# A nanobody against a bacterial ester cyclase

The target is a bacterial ester cyclase.

Target sequence: MSAETNKQLVQLWILEGWNKNKNKEVIEQVFAQNWIDGNPSFTDQPQGIEGALYFVNVYRNIFPDIQFELTHIISDEKFVTFRFVAEATHQGEFMGINPTGKRVKFSGIVIHRVENNRFVETWNEIDLLGIKNQLEKN

Starting nanobody (both chains are numbered sequentially): QVQLVESGGGLVQPGGSLRLSCVDSRSNIDAYAQNWYRQAPGKERELVAALDRMLGPKYADSVKGRFTISRDNAKNTVYLQMRDLKPEDTAVYYCNLQVGRRGEDTPWGQGTQVTVSS

Folding the sequences together gives this model.
Amino acid sequence: MSAETNKQLVQLWILEGWNKNKNKEVIEQVFAQNWIDGNPSFTDQPQGIEGALYFVNVYRNIFPDIQFELTHIISDEKFVTFRFVAEATHQGEFMGINPTGKRVKFSGIVIHRVENNRFVETWNEIDLLGIKNQLEKN
Amino acid sequence: QVQLVESGGGLVQPGGSLRLSCVDSRSNIDAYAQNWYRQAPGKERELVAALDRMLGPKYADSVKGRFTISRDNAKNTVYLQMRDLKPEDTAVYYCNLQVGRRGEDTPWGQGTQVTVSS
Repeated sequence: MSAETNKQLVQLWILEGWNKNKNKEVIEQVFAQNWIDGNPSFTDQPQGIEGALYFVNVYRNIFPDIQFELTHIISDEKFVTFRFVAEATHQGEFMGINPTGKRVKFSGIVIHRVENNRFVETWNEIDLLGIKNQLEKN
Repeated sequence: QVQLVESGGGLVQPGGSLRLSCVDSRSNIDAYAQNWYRQAPGKERELVAALDRMLGPKYADSVKGRFTISRDNAKNTVYLQMRDLKPEDTAVYYCNLQVGRRGEDTPWGQGTQVTVSS
């Protein structure tokens, strides 16, 4: 795997999958069937690629119009890391907060381990507290 | 290394209440999904309540409406408020953080005993 090819996987997933609401059409091109969530967010998240789809569905239910900007992409032959800034409208229950309709802006960093031109394991750090604080203002 | 300490169990009459606590000496408990499990003698450990990083509380059907999971971030503590306790709620209760791959590296603590005596 090359660093450039690994960066292209991230661009495909974010720009085509997330930003064009085509995650289901893209997911098998970018995620391995035996994908591992390296720091799982959800107790009932399925194993494998279905866990990645579950993650997508949770975010889409809360933030149906979410859009990502890729600010940094850094890769070697095995790992690709990116930083994003996202904007969205709060339309589903988030951390016990019912939909508010507020616009939120937040950032995160994600690391993917890559094998055979697919994401095989992922770690994410997303500024969820920043979202919560924005929703609780006023 | 995760260090979870459960407390607040005890002996209580049917219809009574208890509040269980789970303290994590590491700091940012919001970074992980928080779960309460229980295990009665001779039974498998079962999920009782969950507080995911992004989602609201979830409960087993057997405790829905009677138990409430919550957290106090200033104290790094997750609570399980149990009301209207029944003899079938008798078990050792454990808290657990969703850490590591597929949950394999999450150690269980000693738990806290809840006994509901009829």

Every structure here is computed, and every statement about binding is inferred from those structures, not measured.

## Variant 1: positions 56 and 58

The nanobody receives leucine in place of Gly56 and glutamine in place of Lys58, both in CDR2. The starting design has no reliable placement on the target, so neither original residue has a known partner.

Incorporating these mutations is predicted to reduce affinity. The variant also lacks a dependable pose, leaving no contacts to explain the loss. The starting sequence remains the working design.

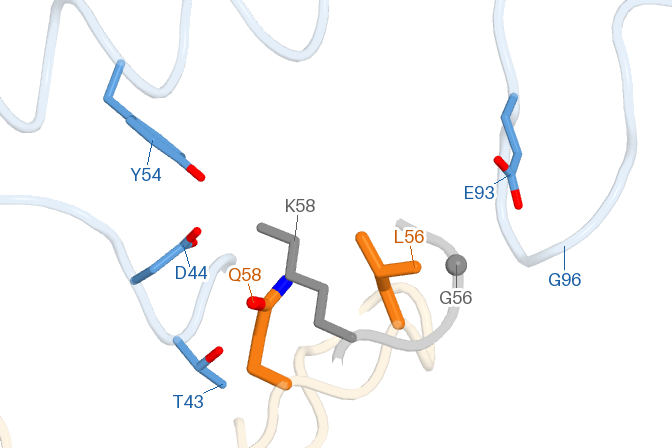
Mutations at binder positions 56 and 58 near target Thr43, Asp44 and Glu93, with old side chains gray, new ones orange and target residues blue. The close-ups each come from a single predicted structure, whose polar contacts are dashed; only those that persist from model to model count as bonds in the text.

## Variant 2: positions 32 and 98

This variant has arginine in place of Tyr32 in CDR1 and leucine in place of Gln98 in CDR3. Neither old residue has an assignable contact.

In comparison to the working design, it shows a predicted gain in affinity. A pose emerges in which Leu98 rests against the target's Pro40 and Thr43, while Arg32 finds no consistent partner. A nonpolar side chain plausibly suits the proline ring and threonine methyl group, though the mutations cannot be credited separately. Both are carried forward.

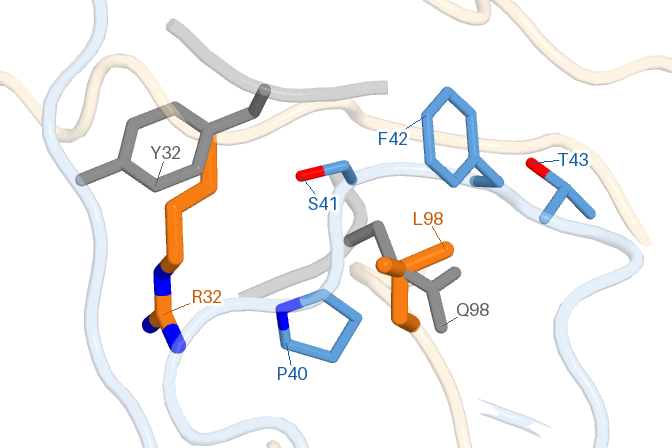
Arginine for Tyr32 and leucine for Gln98, with target residues Pro40 through Thr43.

## Variant 3: position 52

The mutation is tyrosine in place of Asp52, a CDR2 residue lying against the target's Phe42.

Per the model, binding moves sharply downward. The nanobody no longer settles into a credible pose, perhaps because the aromatic ring is too bulky for this site. Asp52 stays.

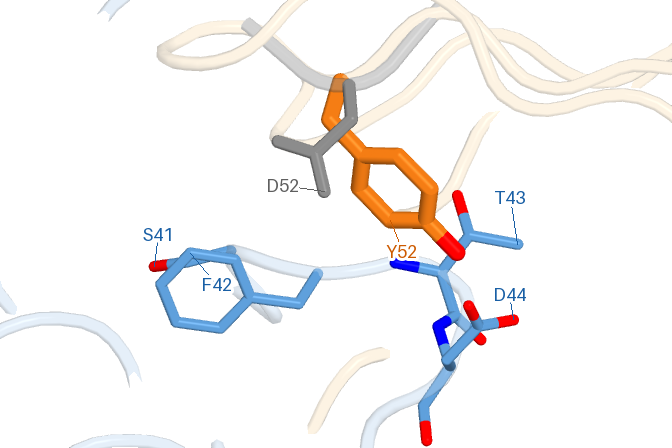
Tyrosine for Asp52, overlaid on the earlier pose beside target Phe42, Thr43 and Asp44.

## Variant 4: position 100

CDR3 takes proline in place of Gly100, which only grazes the target's Gln47.

The proline variant should bind more tightly than the working design, according to the prediction. Pro100 lies against target Gly38 and Pro40. Elsewhere, Arg32 gains a salt bridge to target Glu125, Leu98 reaches target Ser41, and Arg101 meets target Gln47. Proline restricts the backbone and adds nonpolar surface, which may hold CDR3 in a shape that fits the target loop. It joins the working design.

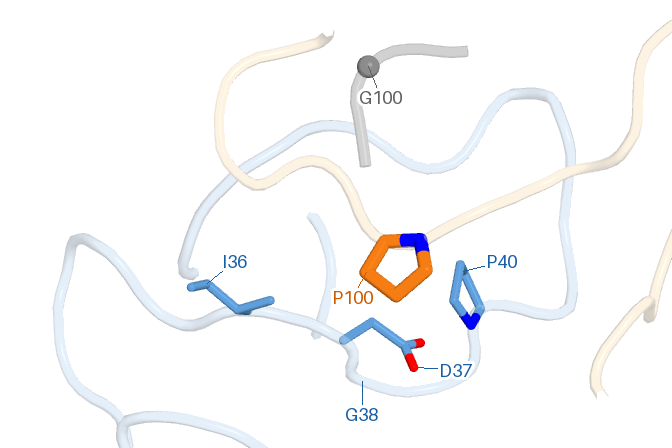
Proline for Gly100 near target Gly38 and Pro40, with the old binder overlaid on the new pose.

## Variant 5: positions 50 and 54

CDR2 receives arginine in place of Ala50 and isoleucine in place of Met54. Ala50 touches the target's Thr43. Met54 nestles among target Phe42, Tyr59, Phe94 and Leu128, and forms a backbone-to-backbone hydrogen bond with target Met95.

Incorporating the pair is expected to reduce affinity greatly. No trustworthy pose remains. Either the long, charged arginine or the branched isoleucine could disturb the fit, and this variant cannot distinguish them. Neither is kept.

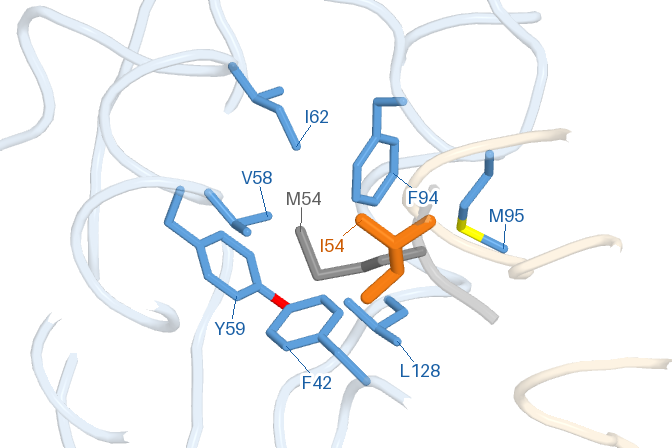
Isoleucine for Met54 among target Phe42, Tyr59, Phe94, Met95 and Leu128.

## Variant 6: position 52

Here the binder has glutamate in place of Asp52. The aspartate now lies against target Phe42 and Thr43, hydrogen bonding to the threonine's side chain and backbone.

Compared with the working design, this binder shows a large predicted loss of affinity. Glu52 keeps those contacts, but the pose shifts. The salt bridge from Arg32 to target Glu125 disappears, as do the hydrogen bond from Asn35 to target Thr43 and the contact of Pro100 with target Gly38. In this background, the extra methylene seems to be accommodated at other residues' expense. The mutation is set aside.

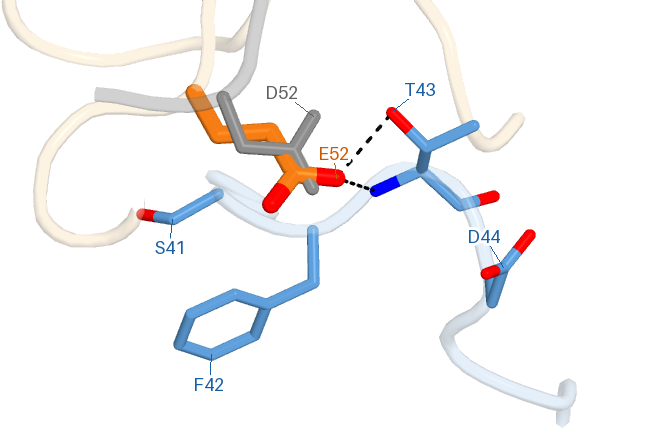
Glutamate for Asp52, with target Ser41, Phe42, Thr43 and Asp44.

## Variant 7: position 50

Arginine in place of Ala50 now appears alone, at the binder's small contact with target Thr43.

Modelled binding moves steeply downward relative to the working design. The pose again becomes uncertain, suggesting little room for a long, charged side chain. Arginine alone could therefore account for variant 5, which leaves the effect of isoleucine at position 54 open. Ala50 is retained.

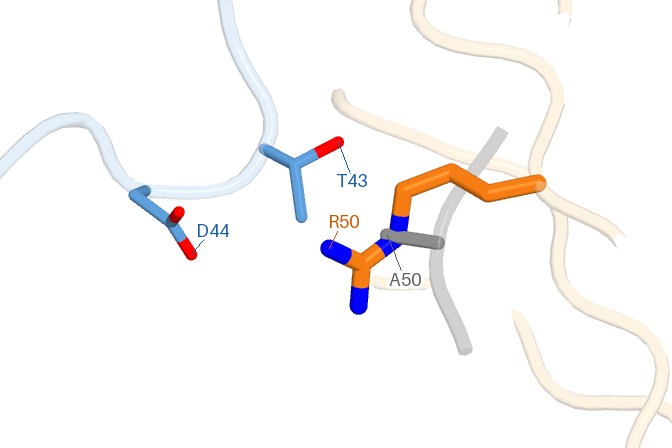
Arginine for Ala50, with target Thr43 and Asp44.

## Variant 8: positions 52 and 54

This variant combines glutamate in place of Asp52 with isoleucine in place of Met54. The old residues engage, respectively, the target's Phe42 and Thr43 and its hydrophobic cluster around Phe94.

By prediction, the double mutant should bind far more tightly than the working design. Ile54 preserves all the methionine's contacts. Glu52 still touches Phe42 and hydrogen bonds to Thr43, though it no longer packs against the threonine. Arg32 gains a hydrogen bond to target Asn124, while Arg102 leaves target Ile36.

These modest changes do not fully explain the gain. Since glutamate alone fares badly, the shorter, stiffer isoleucine may let CDR2 accommodate it, but isoleucine has not been examined alone. Both mutations enter the working design.

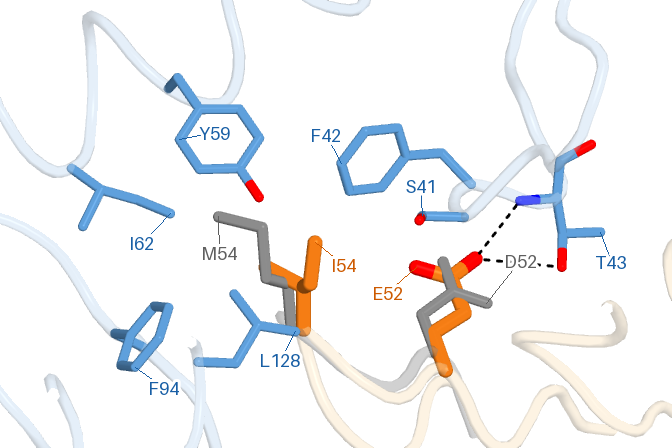
Glutamate for Asp52 and isoleucine for Met54, with target Phe42, Thr43, Tyr59, Phe94 and Leu128.

## Variant 9: position 55

The mutation is valine in place of Leu55, which extends from CDR2 to the target's Phe42 and Val58.

Incorporating valine is predicted to cut affinity severely. The complex loses its defined arrangement. Valine is also hydrophobic, but it is shorter and branches nearer the backbone, so shape probably matters here. Leu55 stays.

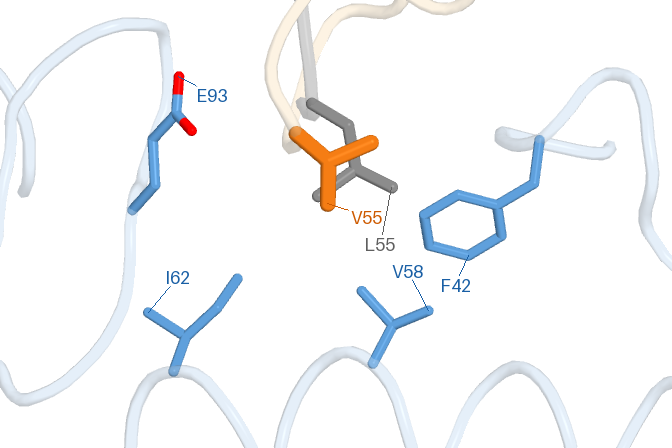
Valine for Leu55 near target Phe42, Val58 and Ile62.

## Variant 10: positions 35 and 98

The binder takes serine in place of Asn35 and valine in place of Leu98. Asn35, in CDR1, hydrogen bonds to target Thr43, and Leu98 spans target Pro40 through Thr43.

Against the working design, this variant shows a large computed loss of affinity. Ser35 has no lasting contact, and Val98 reaches only Thr43. Arg32 loses target Asn39 and a hydrogen bond to Asn124, and framework Leu47 leaves Thr43. New contacts from binder Glu52, Val99 and Arg101 apparently do not compensate. Both replacements may be too short, though their shares are unresolved. Neither is adopted.

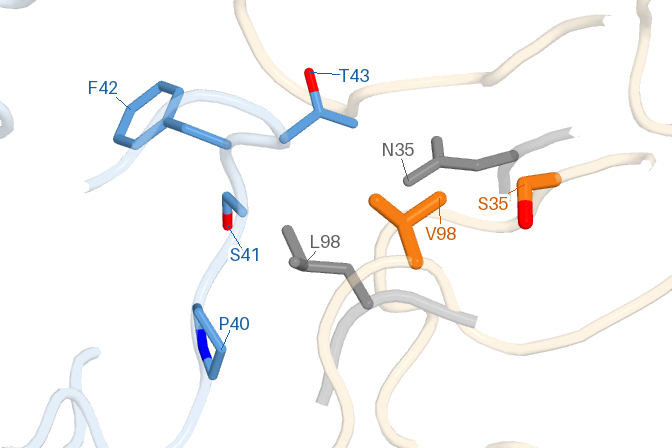
Serine for Asn35 and valine for Leu98, with target Pro40 through Thr43.

## Variant 11: position 32

CDR1 receives leucine in place of Arg32. The arginine runs along target Asn39, Pro40 and Ser41, hydrogen bonds to the side chain and backbone of Asn124, and pairs with Glu125.

Per the model, binding falls a long way. Leu32 touches only Ser41. Binder Glu52 also loses its hydrogen bond to the Thr43 side chain and sits near the like-charged target Asp44. Leucine lacks arginine's reach, charge and hydrogen-bond donors, which likely explains the loss. Arg32 is retained.

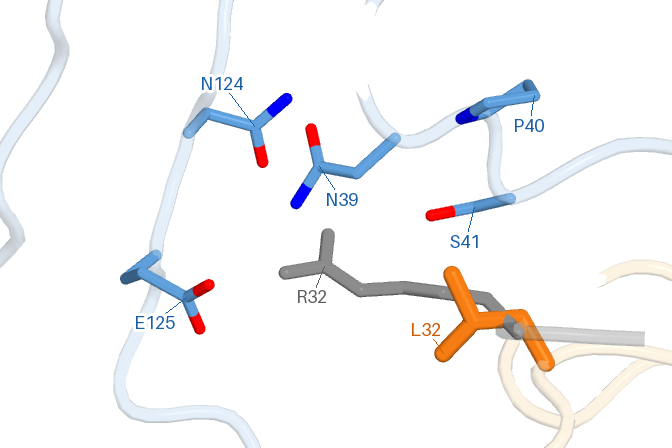
Leucine for Arg32, with target Asn39, Pro40, Ser41, Asn124 and Glu125.

## Variant 12: positions 55 and 100

The mutations are tyrosine in place of Leu55, which contacts target Phe42 and Val58, and methionine in place of Pro100, which contacts target Gly38 and Pro40.

This variant is expected to bind much less tightly than the working design. It has no convincing pose. Tyrosine may crowd its site, or methionine may loosen CDR3, and the two effects cannot be separated. Both are discarded.

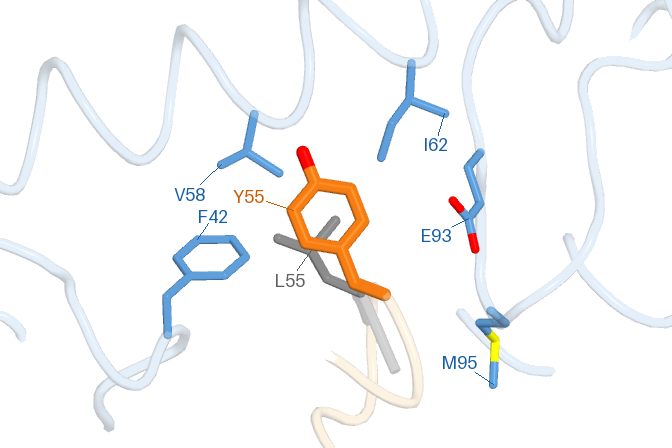
Tyrosine for Leu55 near target Phe42, Val58 and Ile62.

## Variant 13: position 35

The binder carries phenylalanine in place of Asn35, a hydrogen-bond partner of target Thr43.

Incorporating phenylalanine should, by computation, lower affinity substantially. The ring lies against Thr43 but cannot replace the hydrogen bond. Binder Glu52 gains packing on that threonine, while Leu47 loses it. As with serine in variant 10, the result suggests a need for a polar group that reaches Thr43. Asn35 stays.

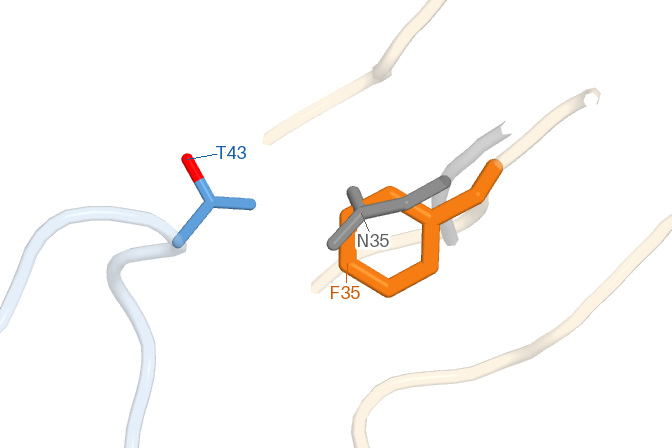
Phenylalanine for Asn35 beside target Thr43.

## Variant 14: positions 30 and 52

This variant has phenylalanine in place of Asp30 and aspartate in place of Glu52. Asp30, in CDR1, brushes target Asn39, while Glu52 touches target Phe42 and hydrogen bonds to Thr43.

Relative to the working design, it shows a steep predicted loss of affinity. Phe30 finds no stable partner. Asp52 keeps the local contacts, but Arg32 loses its hydrogen bonds to target Asn124, and Leu47 leaves Thr43. This would fit a coupling between positions 52 and 54, although Phe30 could equally be responsible. The working design is unchanged.

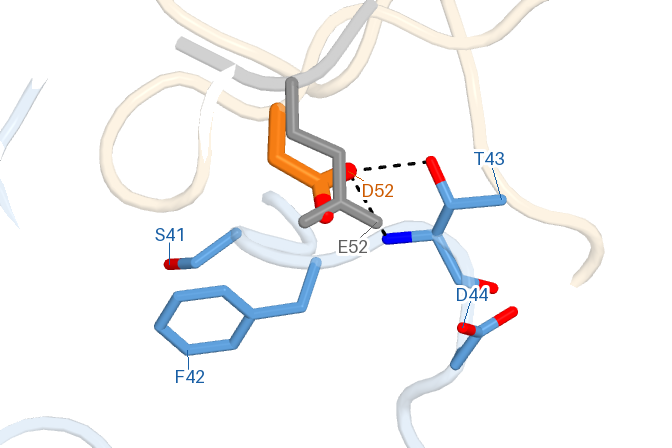
Aspartate for Glu52, with target Ser41, Phe42, Thr43 and Asp44.

## Variant 15: positions 32 and 52

The binder receives asparagine in place of Arg32 and alanine in place of Glu52. The old side chains make polar links to target Asn124 and Glu125 and to target Thr43, respectively.

Modelled binding moves far downward. Asn32 contacts only target Ser41, which Ala52 just skims. The missing salt bridge and hydrogen bonds probably explain the loss, though it cannot be divided between the mutations. Neither is kept.

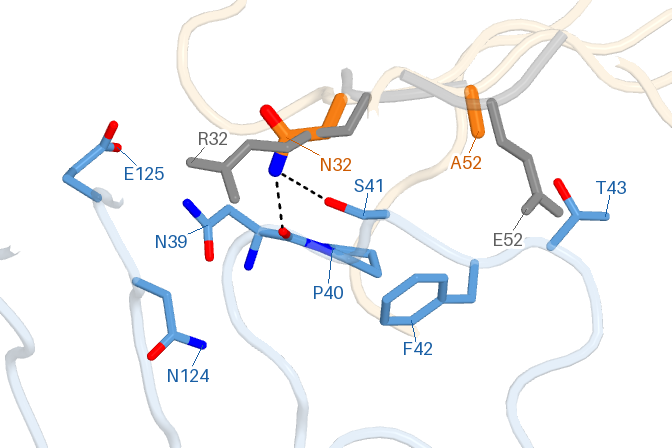
Asparagine for Arg32 and alanine for Glu52, with target Ser41, Phe42, Thr43, Asn124 and Glu125.

## The resulting design

Variant 8 is the best overall, carrying Arg32, Glu52, Ile54, Leu98 and Pro100. It is predicted to bind far better than the starting nanobody, with moderate confidence in the modelled interface.

Final sequence: QVQLVESGGGLVQPGGSLRLSCVDSRSNIDARAQNWYRQAPGKERELVAALERILGPKYADSVKGRFTISRDNAKNTVYLQMRDLKPEDTAVYYCNLLVPRRGEDTPWGQGTQVTVSS

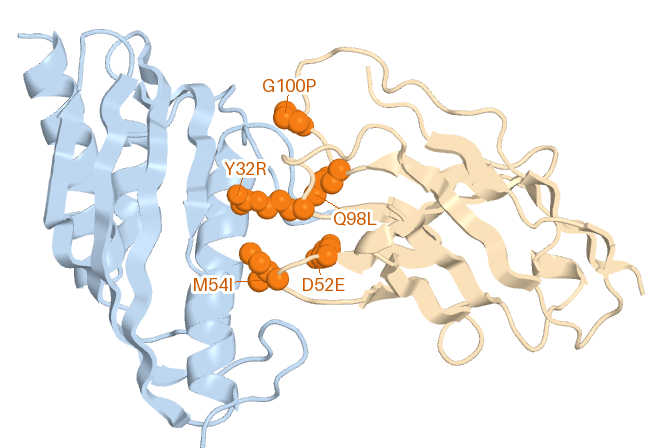
The final complex, with the target pale blue, the binder pale orange and side chains that differ from the start as orange spheres.

## What the target wants from a binder

The predictions favor a binder that surrounds the target loop from Gly38 to Asp44. Binder Leu98 and Pro100 supply nonpolar surface around its Pro40, while Asn35 and Glu52 hydrogen bond to its Thr43. Position 32 favors a long, positive side chain that reaches target Asn124 and Glu125.

The target's hydrophobic surface of Phe42, Val58, Tyr59, Phe94 and Leu128 is best met by aliphatic binder residues, Ile54 and Leu55. Glutamate at position 52 is favored only alongside Ile54. Binder Lys58 and Arg102 add salt bridges to target Asp44 and Glu121, though neither is tested alone.

The predictions disfavor arginine at binder position 50, tyrosine at 52, valine at 55, phenylalanine at 35 and leucine at 32. Shortening the side chains at 35 and 98 together, or at 32 and 52 together, is also to be avoided.